# Fitting a helical minibinder to a YlbF family regulator

This site on the YlbF family regulator from Pseudobacteroides posed a problem of mixed chemistry. Its helices display methionines and other oily side chains among amides, hydroxyls and charges, so a binder has to cover the former without stranding the latter away from water.

Target: MDIIDKAKELGNMLKESQQMANLKKAEETLMQDDKGKGFLNDLYMLQQEMSDAMSETTDKSVIEDINNRYSLKQNEVLSYEVTRSYFEAKGNFDKLMKQINDVIMYSLTGQEPCSDDNCSSCGCGCDH

Starting 64-residue binder: SRLARIFLELVEERTEALMREAKELERMIRENPERAAELRLDLTRVRLMIKSNRELMEFIRAAM

The predicted pose of the binder on its target:
Amino acid sequence: MDIIDKAKELGNMLKESQQMANLKKAEETLMQDDKGKGFLNDLYMLQQEMSDAMSETTDKSVIEDINNRYSLKQNEVLSYEVTRSYFEAKGNFDKLMKQINDVIMYSLTGQEPCSDDNCSSCGCGCDH
Amino acid sequence: SRLARIFLELVEERTEALMREAKELERMIRENPERAAELRLDLTRVRLMIKSNRELMEFIRAAM
């Protein structure tokens, strides 16, 4: 069995994982929920406003206004069950992917993986 | 850019406040087990906001 066959097995196991099932279910629920889709679109549009403001000469008060509106929308998005469940499921899947990547990198380098909150102590250049 | 730096500082300050809130919620859960379900929902929301802000800070840094 070659390295590509092992990669296919890992991919199949990921596809069958509880984390993937939860993410797919949350995505399906979100795609059928107009309120949740609206919240995500609003958040995306505010991120675009932020990007546009960073490329312009604008007043600090405009920047503070955009930041405040983004914070308020972010709170709405994460207080609504449909959108919160989506981001929670996505975060759990991202965590699984990070765990897999850490195992692979440890096998390649012999370096212990950084823990989420202790990354600064290992000096590996984590930004989180 | 100067504007990207201002945004980054604002998000960093908010994220630090959220991290303090998460620690306080963790303490409250330990001290008030009868409210744990309510408090854990709040803690989940705060942790997701922190994660989202870290991703936003990466977006802003890429624009600098």

All structures and binding outcomes here were predicted computationally, and none was measured. Every replacement was made in the binder, on the best design so far, called the parent sequence.

## Round 1

Phenylalanine 59, which lay against the target's Gln47 and Ser51, was changed to glutamate. Predicted affinity decreased, and the parent sequence stayed. Glu59 found no steady partner, and new contacts from binder Leu3 to target Thr57 and Thr58 apparently did not make up for the lost ring.

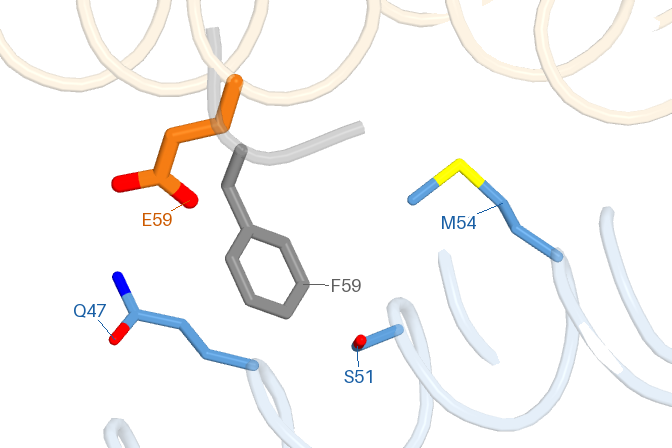
Phenylalanine 59 to glutamate near Gln47, Ser51 and Met54, with the old side chain gray, the new one orange and target residues blue. Here and below, any dashes link polar atoms that lie close in one sampled model; a bond that most other predictions lack is treated as absent in the text.

## Round 2

Isoleucine 6, just grazing target Ile63, was changed to glutamate. The modelled interaction was about as strong as before, and the replacement was not kept. Glu6 rested on Ile63, perhaps leaving its charge in water.

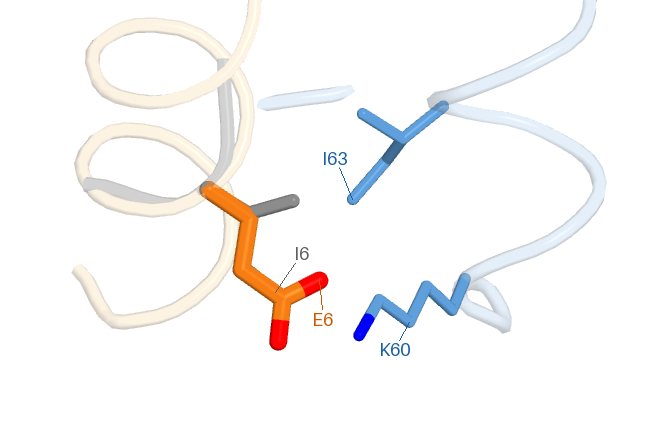
Isoleucine 6 to glutamate, beside target Lys60 and Ile63.

## Round 3

Changing arginine 45 to isoleucine removed a side chain that hydrogen-bonded to target Asn75 and touched Leu78 and Ser79. Predicted affinity hardly moved, so the parent sequence stood. The binder, however, docked differently, with Ile45 against target Leu30, Met31, Lys37 and Leu40. The tie therefore did not show that the original interface tolerated isoleucine.

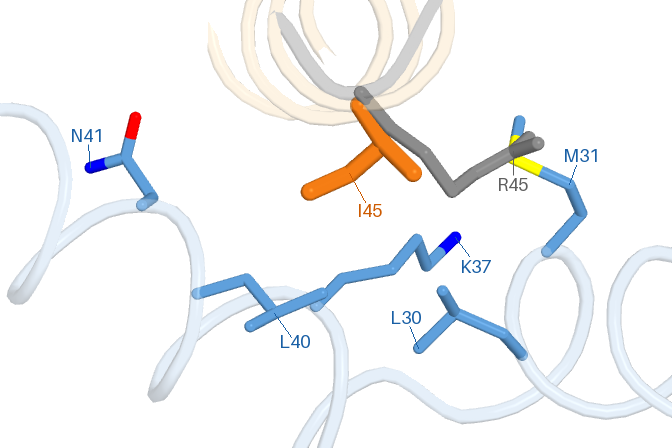
Arginine 45 to isoleucine, with the old binder laid onto the new pose near target Leu30, Met31, Lys37 and Leu40.

## Round 4

Arginine 45, the partner of target Asn75, was next changed to tyrosine. By the model, this variant was far less likely to bind, and it was dropped. It could not be placed reliably. Since neither replacement preserved the original docking, arginine's long polar reach may help set it.

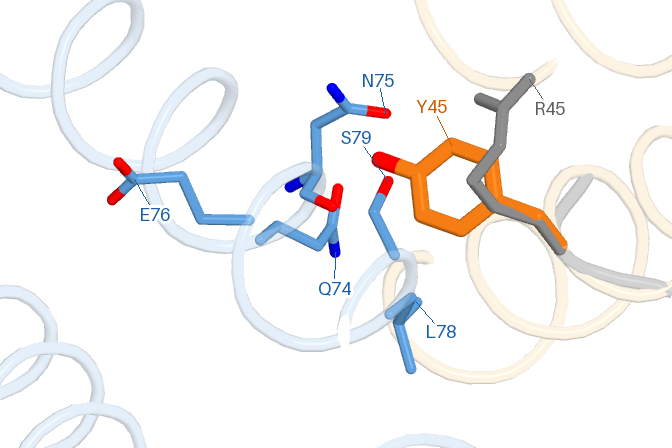
Arginine 45 to tyrosine, overlaid on the earlier pose near target Asn75, Leu78 and Ser79.

## Round 5

Arginine 14 to tyrosine was paired with leucine 56 to valine. Arg14 had hydrogen-bonded to target Asn67 and touched Ser71, while Leu56 had covered target Met50 and Tyr70. Predicted affinity fell sharply, and both were discarded. No dependable binding geometry emerged; a lost hydrogen bond or shortened hydrophobic reach could have been responsible.

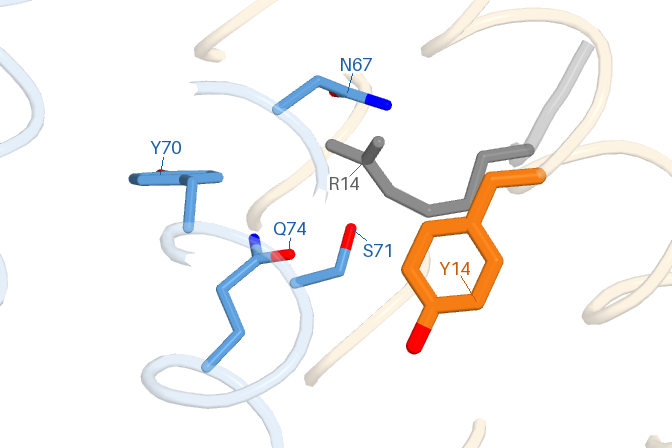
Arginine 14 to tyrosine, near target Asn67, Tyr70 and Ser71.

## Round 6

Leucine 10, against target Glu64 and Asn67, was changed to histidine, and isoleucine 60, against target Met50 and Met54, to lysine. The pair was predicted to destabilize the complex greatly and was rejected. Docking became uncertain. Burying a charge against methionines is plausibly costly, but the histidine may also have contributed.

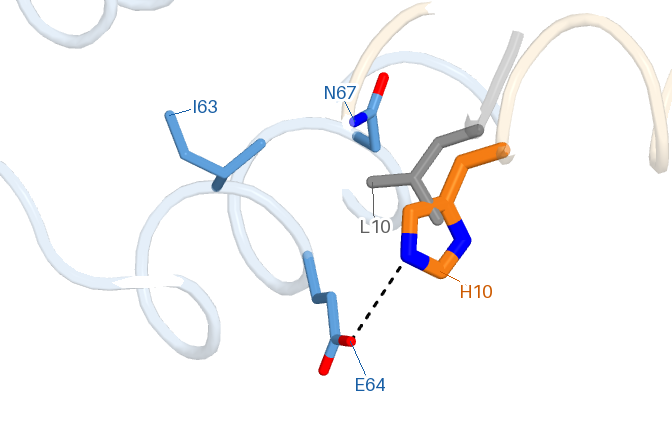
Leucine 10 to histidine, near target Ile63, Glu64 and Asn67.

## Round 7

Arginine 14, which reached target Asn67 and Ser71, was changed to serine. The modelled interaction got weaker, leaving the parent sequence in place. Ser14 held no lasting contact, probably being too short to bridge the gap. A like-charge approach between binder Glu55 and target Asp94 also disappeared, without rescuing the variant.

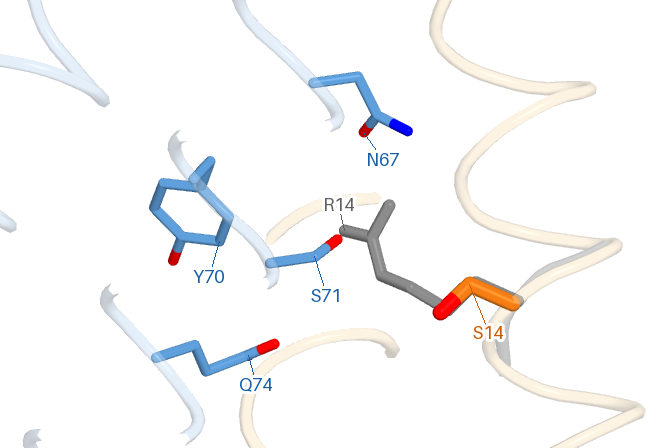
Arginine 14 to serine, facing target Asn67 and Ser71.

## Round 8

This round combined leucine 3 to phenylalanine with phenylalanine 7 to valine. Leu3 had touched target Ile63, and Phe7 had nestled among target Met50, Ala53, Met54, Ile63 and Ile66. Predicted affinity decreased, and neither was retained. There was no trustworthy pose to inspect, though valine would probably underfill that hydrophobic patch.

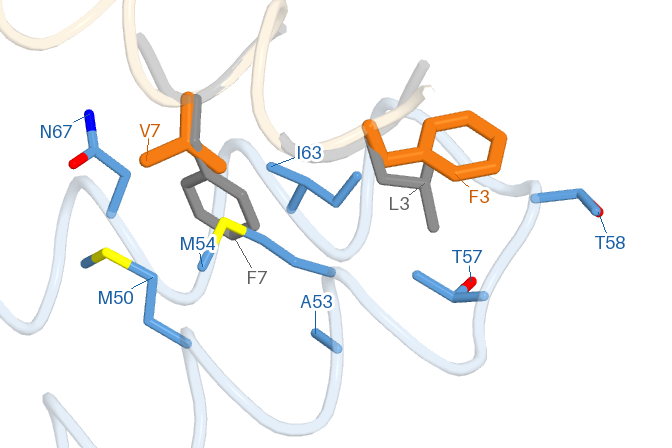
Leucine 3 to phenylalanine and phenylalanine 7 to valine, near target Met50, Ala53, Met54 and Ile63.

## Round 9

Arginine 14 to asparagine came with leucine 48 to tryptophan. On the target, the arginine had met Asn67 and Ser71, and the leucine Leu78, Phe87 and Glu88. Binding became much less likely, by the model, and the pair was set aside. The complex had no convincing arrangement. Tryptophan may have been too bulky, but its effect was not isolated.

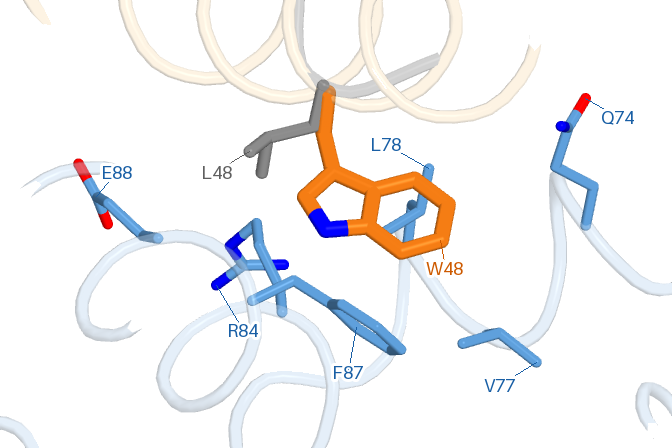
Leucine 48 to tryptophan, overlaid on the earlier pose near target Leu78, Phe87 and Glu88.

## Round 10

Asparagine 53, hydrogen-bonded to target Gln74, was changed to histidine, and glutamate 58, which had no regular target partner, to serine. The modelled interaction got far weaker, so the parent sequence remained. The binder's position was unresolved. Disrupting the amide pairing is one plausible cause, and serine's poorer helix formation another.

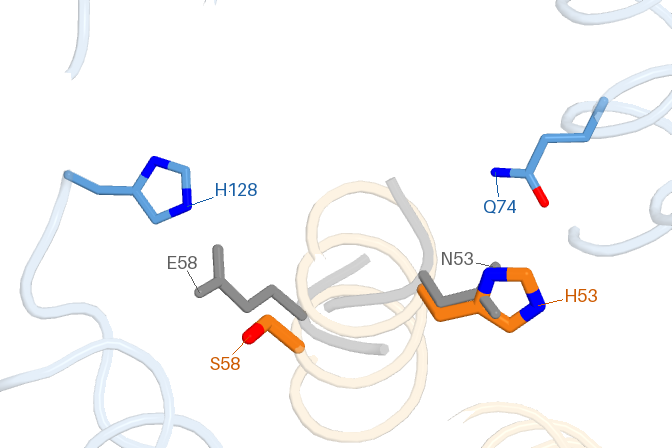
Asparagine 53 to histidine and glutamate 58 to serine, with target Gln74 and His128.

## Round 11

Alanine 4, on target Met54, was changed to phenylalanine, and phenylalanine 59, on target Gln47 and Ser51, to isoleucine. A large decrease in predicted affinity ruled the pair out. Without a reliable structure, crowding at position 4 and lost ring contact at 59 were only possible explanations.

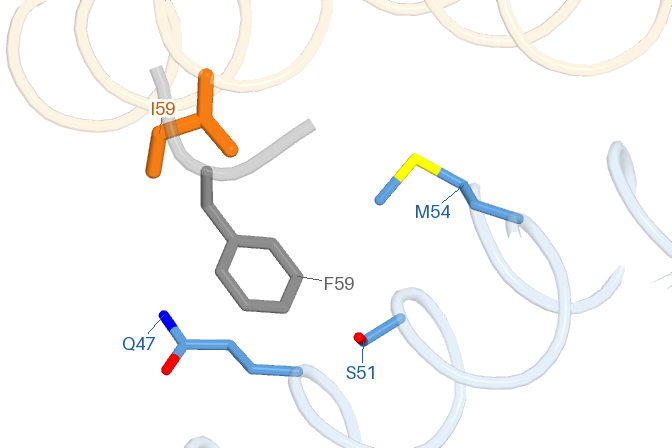
Phenylalanine 59 to isoleucine, near target Gln47, Ser51 and Met54.

## Round 12

Leucine 48 to glutamate accompanied methionine 49 to arginine. Both original residues had touched target Leu78, with the leucine also meeting Phe87 and Glu88, and the methionine Gln74. The replacements were predicted to destabilize the complex severely and were dropped. No clear docking survived, perhaps because two charges now faced a partly oily surface.

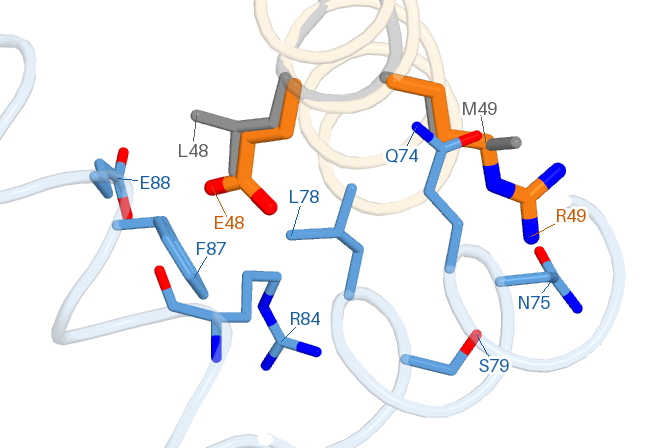
Leucine 48 to glutamate and methionine 49 to arginine, overlaid on the earlier pose near target Gln74, Leu78, Phe87 and Glu88.

## Round 13

Methionine 49, lying against target Gln74 and Leu78, was changed to alanine. Predicted affinity increased, and this became the parent sequence. Ala49 only brushed those residues. Elsewhere, binder Leu3 gained target Thr57 and Thr58, binder Leu56 gained target Gln47, and binder Arg45 lost target Ser79. A small, helix-favoring residue may have let the two proteins settle together more comfortably.

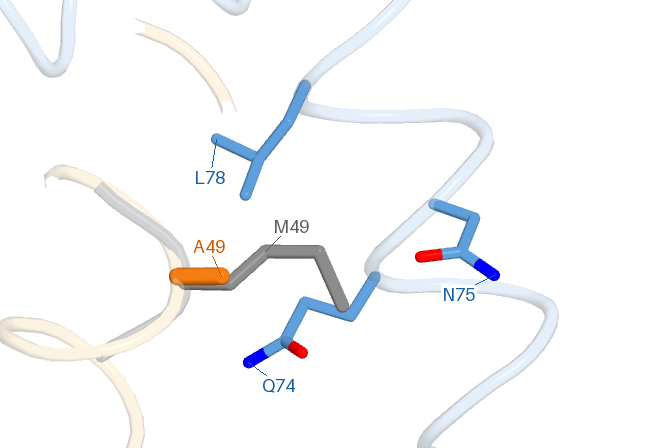
Methionine 49 to alanine, near target Gln74, Asn75 and Leu78.

## Round 14

Isoleucine 6, now resting on target Ile63, was changed to glutamate, and arginine 14, still at target Asn67 and Ser71, to asparagine. The modelled interaction weakened, and the pair was not adopted. Asn14 hydrogen-bonded to both Asn67 and Ser71, binder Glu6 and Leu10 touched Ile63, and binder Phe59 lost target Gln47. These contacts did not clearly explain the decline.

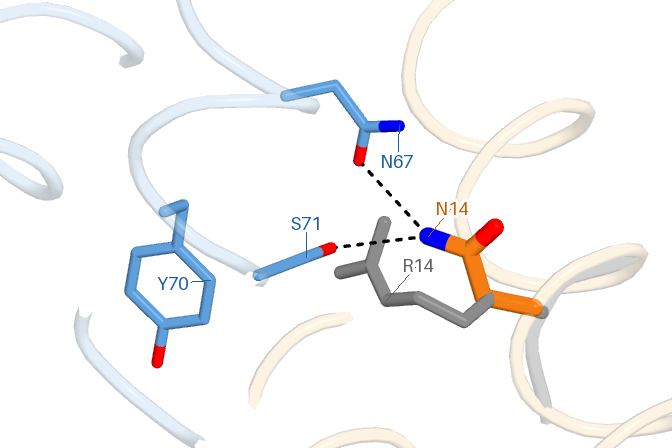
Arginine 14 to asparagine, near target Asn67, Tyr70 and Ser71.

## Round 15

Leucine 3 to proline was combined with arginine 14 to asparagine. On the target, the leucine had touched Met54, Thr57 and Thr58, and the arginine Asn67 and Ser71. Predicted affinity increased greatly, and both entered the parent sequence.

Pro3 sat against target Ile63, Asn14 again made both hydrogen bonds, and binder Phe59 and Ala63 gained target Met54. Proline is often tolerated in a helix's first turn and may have adjusted the fit there. Neither replacement was tested alone, and Asn14 had appeared in two losing variants, so the credit belongs to the pair.

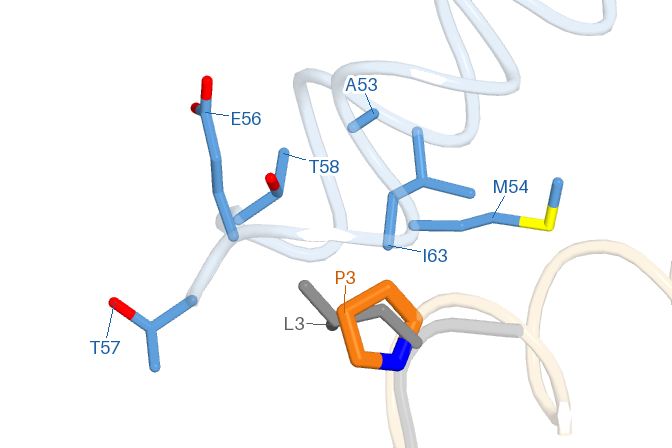
Leucine 3 to proline, near target Met54, Thr57, Thr58 and Ile63.

## Round 16

Isoleucine 60, spanning target Met50 and Met54, was changed to valine. The model made this variant less likely to bind, and isoleucine stayed. Val60 reached only Met54, which lost binder Phe59 while gaining binder Pro3. One carbon fewer seemingly left the methionines less well covered.

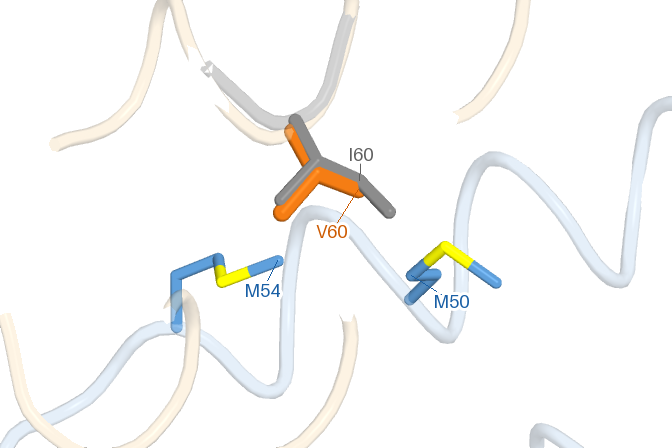
Isoleucine 60 to valine, beside target Met50 and Met54.

## Round 17

Leucine 48, against target Leu78, Phe87 and Glu88, was changed to lysine, and glutamate 55, near the like-charged target Asp94, to leucine. Predicted affinity dropped steeply, and neither was kept. Lys48 retained only Glu88, and Leu55 made no consistent contact. Binder Lys51 lost its salt bridge to Asp94, and binder Phe59 lost target Ser51. These losses probably outweighed any relief of repulsion.

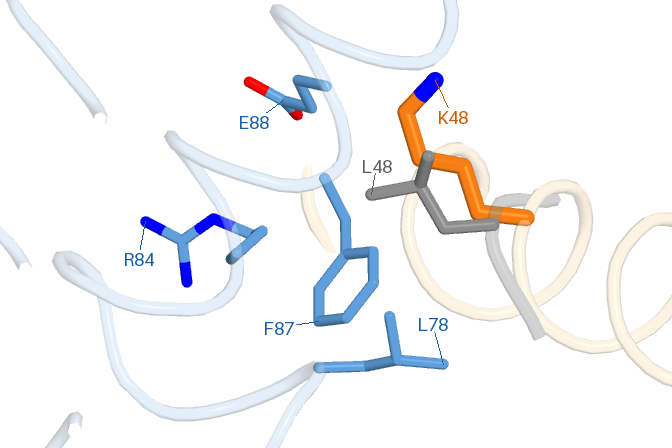
Leucine 48 to lysine, near target Leu78, Phe87 and Glu88.

## What this target wants from a binder

The best design came from round 15 and had far higher predicted affinity than the start, with a confidently modelled interface. It carried leucine 3 to proline, arginine 14 to asparagine and methionine 49 to alanine.

Final sequence: SRPARIFLELVEENTEALMREAKELERMIRENPERAAELRLDLTRVRLAIKSNRELMEFIRAAM

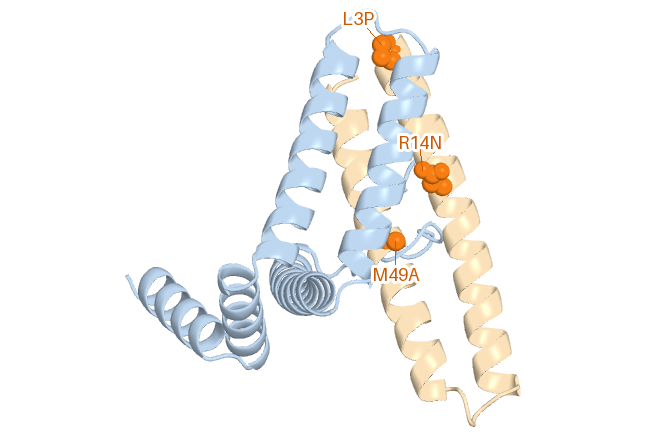
The final complex, with the target pale blue, the binder pale orange and side chains that differ from the start as orange spheres.

The predictions favor hydrophobic cover over two target patches. Around the target's Met50, Met54 and Ile63, the binder supplies aromatic rings at 7 and 59, leucine at 56 and isoleucine at 60. At the target's Leu78 and Phe87, it supplies Leu48. Every variant with charge or extra bulk at 48 fared much worse, though each carried a second replacement.

The favored polar contacts run from binder Asn14 to target Asn67 and Ser71, Arg45 to target Asn75, Ser52 and Asn53 to target Gln74, and Lys51 to target Asp94. The predictions also prefer a small residue at 49, and Pro3 together with Asn14. They argue against shortening the large hydrophobic side chains over the methionines, putting charges in their place, or leaving a hydrogen-bonding side chain too short to reach its partner.